Scientist: The target is a GH18 domain-containing protein, with this sequence: MAKLSNNLFLISILGISLVFTQFCDGKKVLMEYIGATGVPVKFNTVPINQSIDFHFILSFAIDASPQGESQNGVFSPYWVPTLTQDSVAQIKSQNPNVKALASLSGWSLGDTVLRWYDPEDPDRWITNAFTSLKSIIEDYHLDGIDIDYENFPKRRRRSSPNSTFAYCIGELISLLKNQSVISVATIAPFYTTVGPYMDLYGRYAEVIDFVNYQFYTDRVRSANGYLDTFRVRSMQFGAEKLLPSYEVEGRGIQGEAFFDALRLLEKSGFSVNGVMIFSADASVGGGGDDYYYEKKSQAFLLNSTTLL

The starting design is a 74-residue minibinder: MILYYDGSTFEYDPEEKTIIYTSKDGKRYLFLKNGELFDLDVDDDEELDEEDEFLFYRLQDFAYVVKKFFEEQE

The predicted pose of the binder on its target:
């Protein structure tokens, strides 16, 4: 009786798991940053494997004027104009596995370096951010946000006041999720921003779905160095949500060594639950095998260990 | 308690649950058991050279490892 019931339960799980909707649960994910650099990139040129989850991360929505003046949480889209509202709707209707996120801030707007400043009124900032982001999300048919503030006031002394960053961002994400405006929230820390993002993650981990850590900033160029760094970052942000990442024609580990690193992570007991790529802009501009790393990363994820 | 490592020191205060690291060059850093790291000798707005900045963030990663170690003991 107990053995037969266990076999029927296992058959039900396998039957459910063979349906495409069941394959979407616990699927691996590709995170693709797009639109940051002025390259007239389009969604429909990016190769998408419908057997994995795929997130476009539109770069960027910004709450600063072109002159760098704070807009106190009022966000506007600054991604390249080829990423239109209709084109987001179209790529999502053609690919049921696609979600689209607005990435907040980035490094700069033109020559102006963007910086987090604690708002004088954090609750007003949150209200303004909710209102403006809800409008962007509805107009562009988006599913989520990615947090990519990359410059903070230094807090190297114990006497320095605590930042309101974690409160502002964590409450914003919570409000957007509670109102069903978004279903996905991600963060994009790198080695100089680990402090603020650990404060955020330590208080709001339950509303953060993935950590798009920028491994290409960590002075790492070998598979063994990548494993060592991944161990550190997985202690800071949890191994389940942490995604390895690649910068196309950029910093950090390059070429086939990246895939050697991914295999070494799996051999060392980590699940590779996705890959973040920065970015489609560089992948289309190379003049060679366009989107090579997007294609190979998706192929890797299809063959990686699947969590039950 | 003081540990010596290649010209640097770690000084543990068991009552405060803190560690002070002093580099070969006399630069001092405060580790808290909660994973926070502070520079004891540099103001927040002072510019660091590239290697001193890199050292700070390497020590910050080490502080988080130390935090996990203390959590496992308690």
């Amino acid at each position: 009786m107990a053995k037969l019931s266990n076999n029927l339960f296992l058959i039900s799980i396998l039957g459910i798991s063979l349906v495409f909707t069941q394959f979407c649960d616990g699927k691996k994910v590709l995170m693709e940053y797009i639109g940051a650099t002025g390259v007239p990139v389009k969604f429909n040129t990016v190769p998408i494997n419908q057997s994995i989850d795929f997130h476009f991360i539109l770069s960027f929505a910004i709450d600063a004027s072109p002159q760098g003046e704070s807009q106190n949480g009022v966000f506007s889209p600054y991604w390249v104009p080829t990423l239109t509202q209709d084109s987001v709707a179209q790529i999502k209707s053609q690919n049921p596995n696609v979600k689209a996120l607005a990435s907040l801030s980035g490094w700069s707007l033109g020559d102006t370096v963007l910086r987090w400043y604690d708002p004088e009124d954090p609750d007003r900032w949150i209200t303004n951010a909710f209102t403006s982001l809800k409008s962007i999300i509805e107009d562009y048919h988006l599913d989520g946000i990615d947090i990519d503030y990359e410059n903070f006031p230094k807090r190297r002394r114990r006497s320095s006041p605590n930042s309101t960053f974690a409160y502002c961002i964590g409450e914003l994400i919570s409000l957007l999720k509670n109102q069903s405006v978004i279903s996905v929230a991600t963060i994009a820390p790198f080695y100089t921003t680990v402090g603020p993002y650990m404060d955020l993650y330590g208080r709001y981990a339950e509303v953060i779905d993935f950590v798009n850590y920028q491994f290409y900033t960590d002075r790492v160029r070998s598979a063994n160095g990548y494993l060592d760094t991944f161990r550190v970052r997985s202690m800071q942000f949890g191994a389940e949500k942490l995604l390895p990442s690649y910068e196309v024609e950029g910093r950090g580990i390059q070429g086939e060594a990246f895939f050697d690193a991914l295999r070494l992570l799996e051999k060392s007991g980590f699940s590779v639950n996705g890959v973040m790529i920065f970015s489609a802009d560089a992948s289309v501009g190379g003049g060679g095998d366009d989107y090579y790393y997007e294609k190979k990363s998706q192929a890797f994820l299809l063959n990686s260990t699947t969590l039950l | 308690m003081i540990l010596y490592y290649d010209g640097s020191t770690f000084e543990y205060d068991p009552e405060e649950k803190t560690i002070i690291y002093t580099s070969k060059d006399g630069k001092r850093y405060l580790f808290l058991k909660n994973g926070e790291l502070f520079d004891l000798d540099v103001d927040d707005d002072e510019e660091l050279d590239e290697e001193d900045e890199f050292l700070f963030y390497r020590l910050q990663d080490f502080a988080y490892v130390v935090k996990k170690f203390f959590e496992e003991q308690e």

How does it sit?

Colleague: Binder loop residues, including Phe38, Asp39 and Asp44, lie along a basic target loop spanning Lys154 to Arg158. The binder's helix runs past target Arg219, Tyr191 and Thr192 to a helical patch around Val232 to Gln236. Every structure and binding effect here is a computational judgement of the interface, not a measurement.

Scientist: The first trial is D41N/V65I. Binder Asp41, in a loop, has no steady target contact, and Val65, on the helix, grazes target Met235. Quick sanity check: predicted gain, loss, or wash?

Colleague: Loss, so the starting design remains our reference. The variant cannot be placed reliably on the target, and neither mutation can be blamed separately.

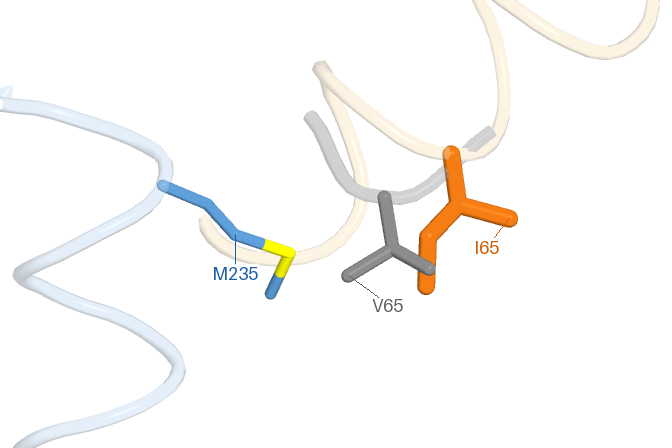
V65I is shown near target Met235, with the old side chain gray, the new one orange and target residues blue. Here and below, any dashes link polar atoms that lie close in one sampled model; the discussion ignores those that don't recur across predictions.

Scientist: Binder loop residue Phe38 rests against target Arg156, Arg157 and Arg158, and Leu48 against Arg156. Is F38T/L48T predicted to disrupt association?

Colleague: No, predicted association is about the same, and the reference stays. The pose shifts: Thr38 only brushes Arg157 and Arg158, while Thr48 still meets Arg156. Binder Asp39 gains a backbone hydrogen bond with target Arg157, and Asp44 loses contact with target Arg155. Large hydrophobic side chains seem dispensable at these two positions.

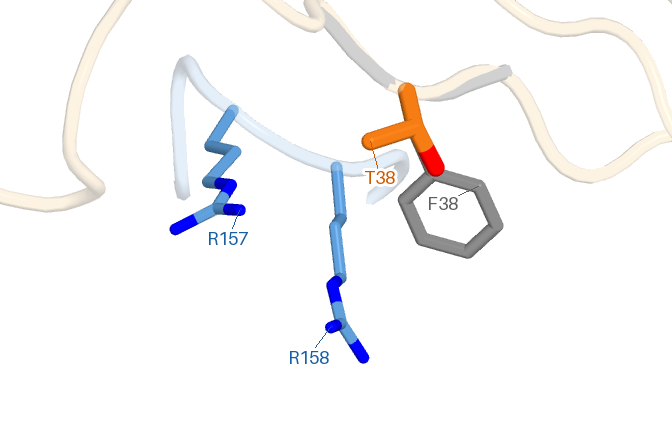
F38T is shown with target Arg157 and Arg158, the old binder laid onto the new pose.

Scientist: Binder Leu32, in a loop, lightly touches target Arg158. Should I expect L32M to boost binding?

Colleague: No, expect little change, so it isn't kept. The pose shifts and Met32 settles against Arg158, but the fuller contact apparently adds little.

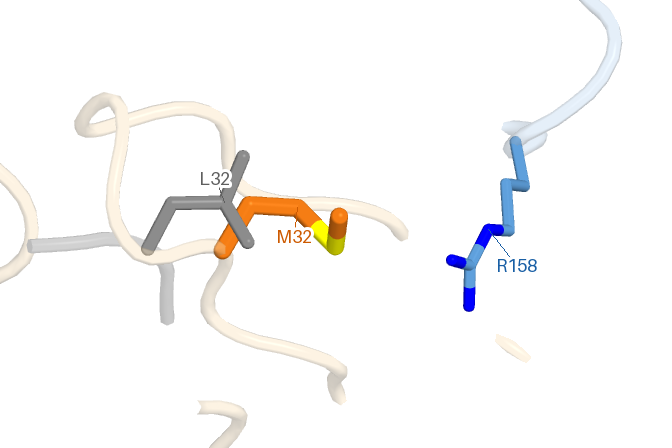
L32M is shown beside target Arg158.

Scientist: Glu51, on the binder's helix, forms a salt bridge with target Arg219. Up, down, or flat: how does E51S affect predicted binding?

Colleague: Down, and the reference stands. No dependable pose emerges. Serine is short and uncharged, so the likely cost is losing a charge pair that helps position the helix.

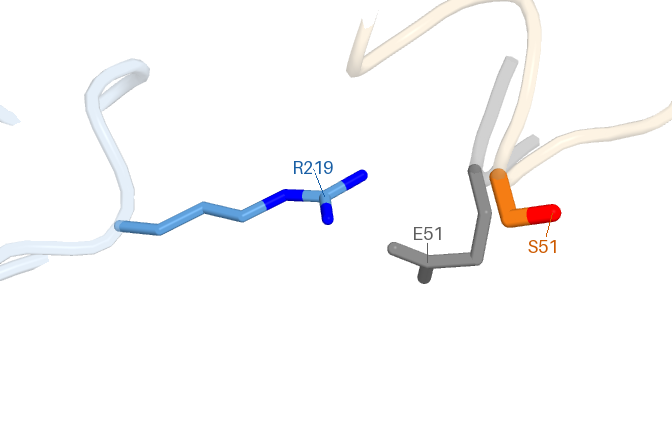
E51S is shown beside target Arg219.

Scientist: Further along the helix, binder Asp61 touches target Val232, forms a salt bridge with Arg233 and hydrogen-bonds to Gln236. Categorise the prediction for D61W: affinity-enhancing, affinity-reducing, or affinity-neutral.

Colleague: Affinity-reducing, as modelled, so it is dropped. The binder's placement becomes uncertain. Tryptophan cannot supply the negative charge, and its bulk may fit this polar spot poorly.

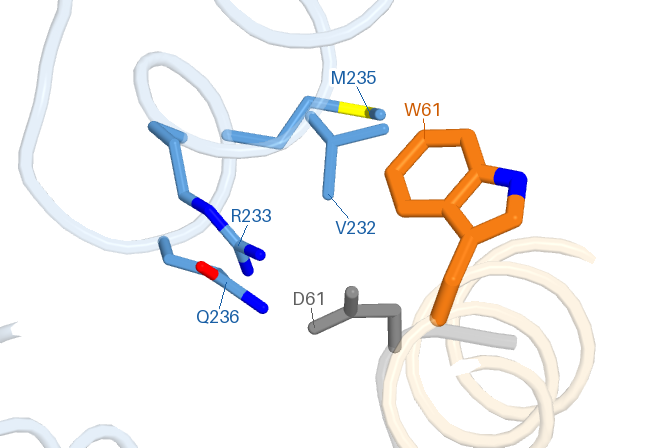
D61W is shown with target Val232, Arg233, Met235 and Gln236, the variant laid onto the earlier design's pose.

Scientist: Binder Arg58 and Phe62 are helix residues without stable target contacts. Up, down, or flat: computed binding after R58K/F62L?

Colleague: Up, and this becomes the reference. Leu62 makes no steady contact, and Lys58 sits near target Arg233, a like charge that would ordinarily be unfavorable. The contacts don't explain the gain, and neither mutation can take the credit alone.

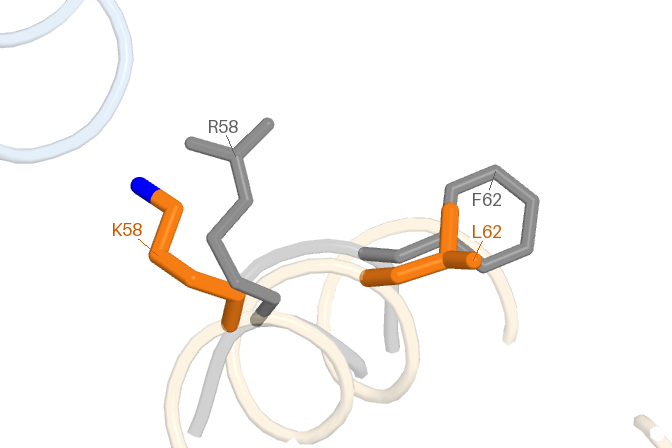
R58K/F62L is shown, with no target residue close enough to draw.

Scientist: Now D61H/Y64K. Binder Asp61 still engages target Val232, Arg233 and Gln236. Its helix neighbor Tyr64 lies against target Met198, Met235 and Gln236 and hydrogen-bonds to the Met235 backbone. Predicted gain, loss, or wash?

Colleague: A large loss, so the reference holds. There is no trustworthy pose. Removing both a salt bridge and a broad aromatic contact probably undermines this end of the interface, though their shares can't be separated.

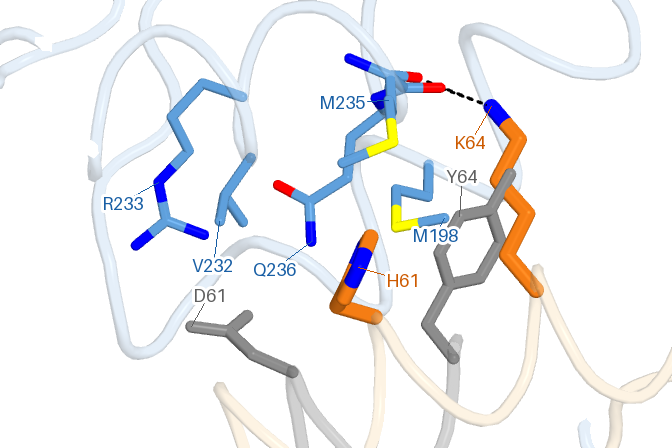
D61H/Y64K is shown with target Met198, Val232, Arg233, Met235 and Gln236.

Scientist: In the reference, binder loop residue Phe38 lies against target Arg157 and Arg158. Does F38E disrupt the modelled association?

Colleague: No, association is predicted to be strongly promoted, making this the new reference. Glu38 touches the same two arginines. Elsewhere, binder Lys68 gains contact with target Met235, binder Asp61 comes near the like-charged target Asp218, and binder Asp44 loses its hydrogen bonds to target Arg156 and Arg157. Negative charge plausibly suits this arginine-rich loop. That would also fit uncharged threonine bringing no gain here, although it came paired with L48T.

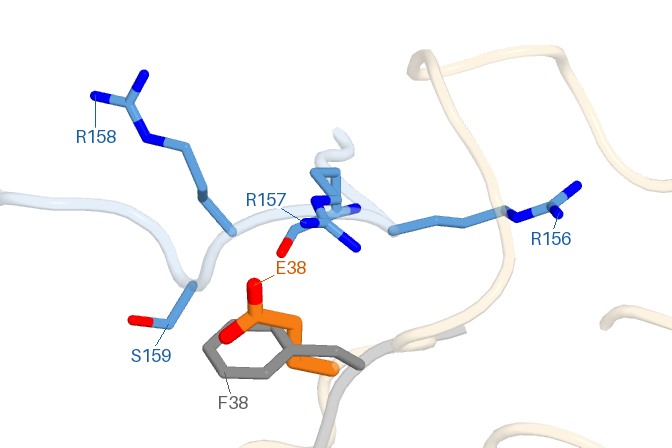
F38E is shown with target Arg156, Arg157, Arg158 and Ser159.

Scientist: Ile19 sits in the binder's third strand, without lasting target contact. Should I expect I19V to boost binding?

Colleague: No, expect a decline, so Ile19 stays. Val19 doesn't engage the target either, and binder Glu38 actually gains a hydrogen bond to the backbone of target Arg158. The contacts don't account for the decline; perhaps the smaller side chain supports the fold less well.

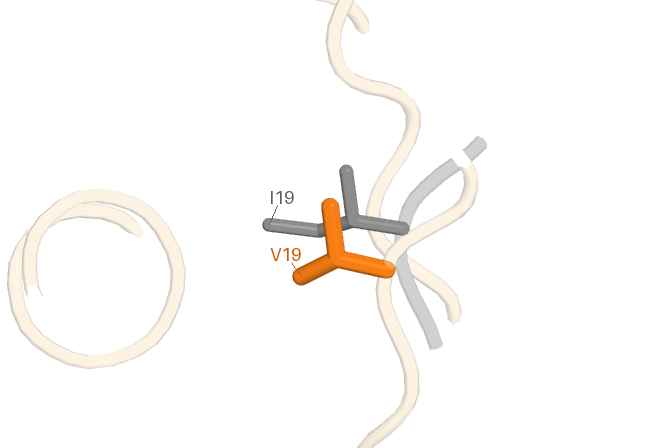
I19V is shown, with no target residue near enough to include.

Scientist: Binder loop residue Asp45 leans on target Arg155, and helix residue Tyr57 on target Tyr191 and Thr192. Is D45E/Y57N predicted to enhance affinity, reduce it, or be neutral?

Colleague: It is predicted to reduce it sharply, and is discarded. No reliable arrangement is found. Losing the tyrosine ring is the more drastic chemical change, since D45E keeps its charge, but this trial doesn't isolate it.

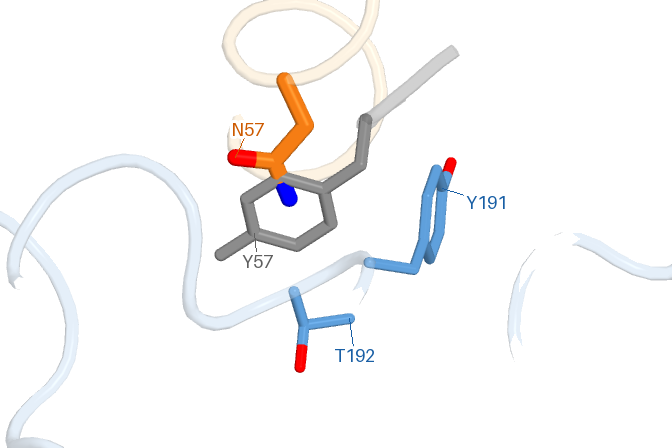
Y57N is shown with target Tyr191 and Thr192.

Scientist: Glu72, near the end of the binder's helix, has no steady partner on the target. Up, down, or flat: what does E72S do to predicted binding?

Colleague: Down, leaving the reference unchanged. Ser72 has no partner either, while binder Glu50 gains a salt bridge with target Arg219. These contacts leave the loss unexplained.

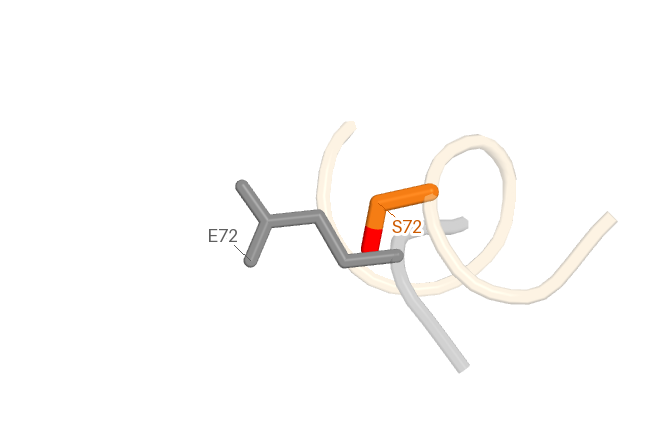
E72S is shown, with no target residue within drawing range.

Scientist: Binder loop residue Val42 rests on target Arg156, while Ala63, on the helix, makes no consistent contact. Up, down, or flat: modelled binding after V42T/A63I?

Colleague: Roughly flat, so neither is carried forward. Thr42 just grazes target Arg157, Ile63 remains unengaged, and binder Glu36 gains a salt bridge with target Arg155. The lost packing and new charge pair may offset each other.

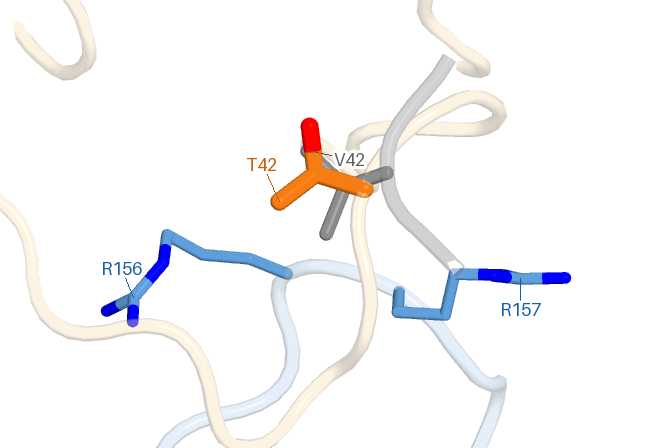
V42T is shown with target Arg156 and Arg157.

Scientist: Leu30, in the binder's fourth strand, touches target Arg158 in the starting design but has no steady contact in the reference. Quick check on L30F: predicted gain, loss, or wash?

Colleague: Loss, so Leu30 stays. Phe30 finds no target contact of its own. Binder Glu50 gains a salt bridge with target Arg219, while Glu38 loses contact with target Arg157. The larger ring may disturb the binder's own packing, but the contacts give no clear cause.

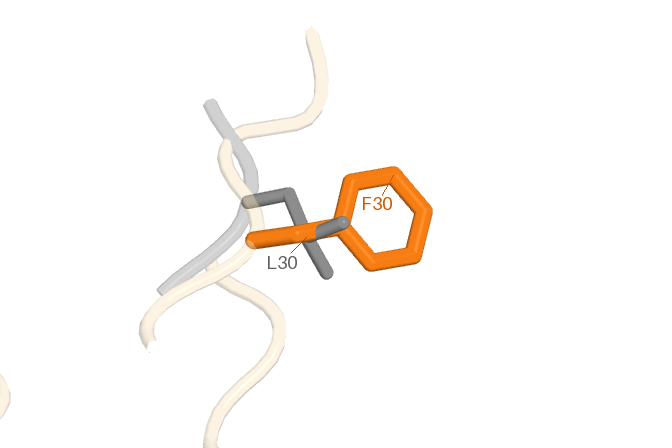
L30F is shown, with no target residue close enough to appear.

Scientist: In the binder's loops, Leu32 now brushes target Ser159, and Asp41 has no stable contact. Is L32P/D41N expected to disrupt association?

Colleague: No, it is predicted to promote association, and becomes the reference. Neither new residue contacts the target steadily, and binder Glu38 loses contact with target Arg157, so the interface offers no evident explanation. Proline might restrain the loop helpfully, but its effect isn't isolated. D41N also appears in the losing pair with V65I, so its own contribution is unknown.

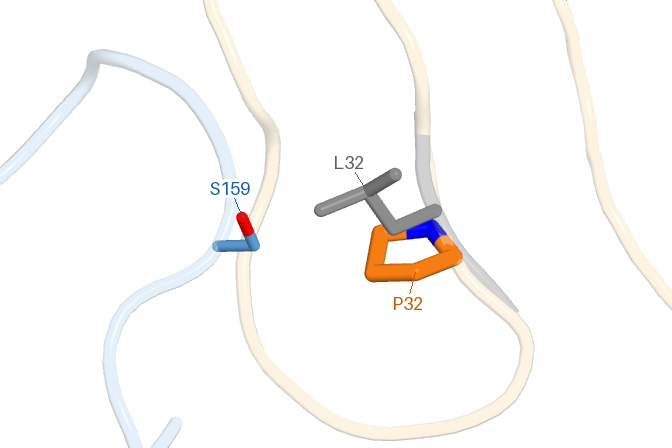
L32P is shown near target Ser159.

Scientist: Which design comes out best overall?

Colleague: That one, carrying L32P/F38E/D41N/R58K/F62L. It is predicted to bind far better than the start, with a confidently modelled interface. Its sequence is: MILYYDGSTFEYDPEEKTIIYTSKDGKRYLFPKNGELEDLNVDDDEELDEEDEFLFYKLQDLAYVVKKFFEEQE

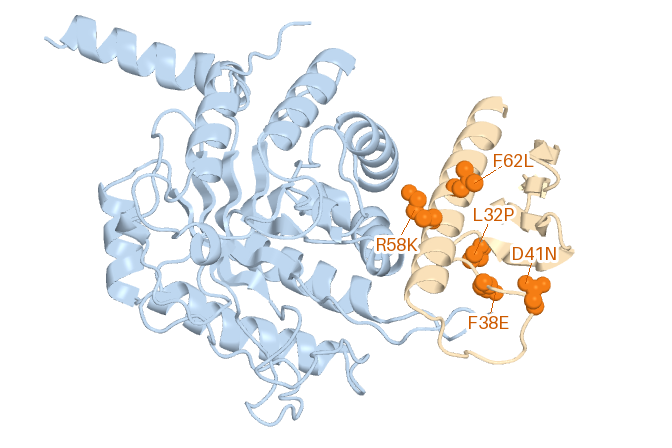
The whole final complex is shown with the target pale blue, the binder pale orange and side chains that differ from the start as orange spheres.

Scientist: So what does this target want from a binder?

Colleague: The predictions favor acidic side chains facing its basic loop. The clearest case is glutamate at binder position 38, beside target Arg158. Binder Asp39 and Glu53 also form salt bridges with target Arg156 and Lys154, respectively, though neither is varied here.

Along the binder's helix, they favor keeping Glu51 for target Arg219 and the small, acidic Asp61 for target Arg233 and Gln236. Aromatic rings appear to suit position 57, against target Tyr191 and Thr192, and position 64, against target Met198 and Met235, although that evidence comes from paired mutations.

They argue against removing those charges or rings, or putting bulk at position 61. Residues without steady target contacts need care too: I19V, L30F and E72S each lower predicted binding.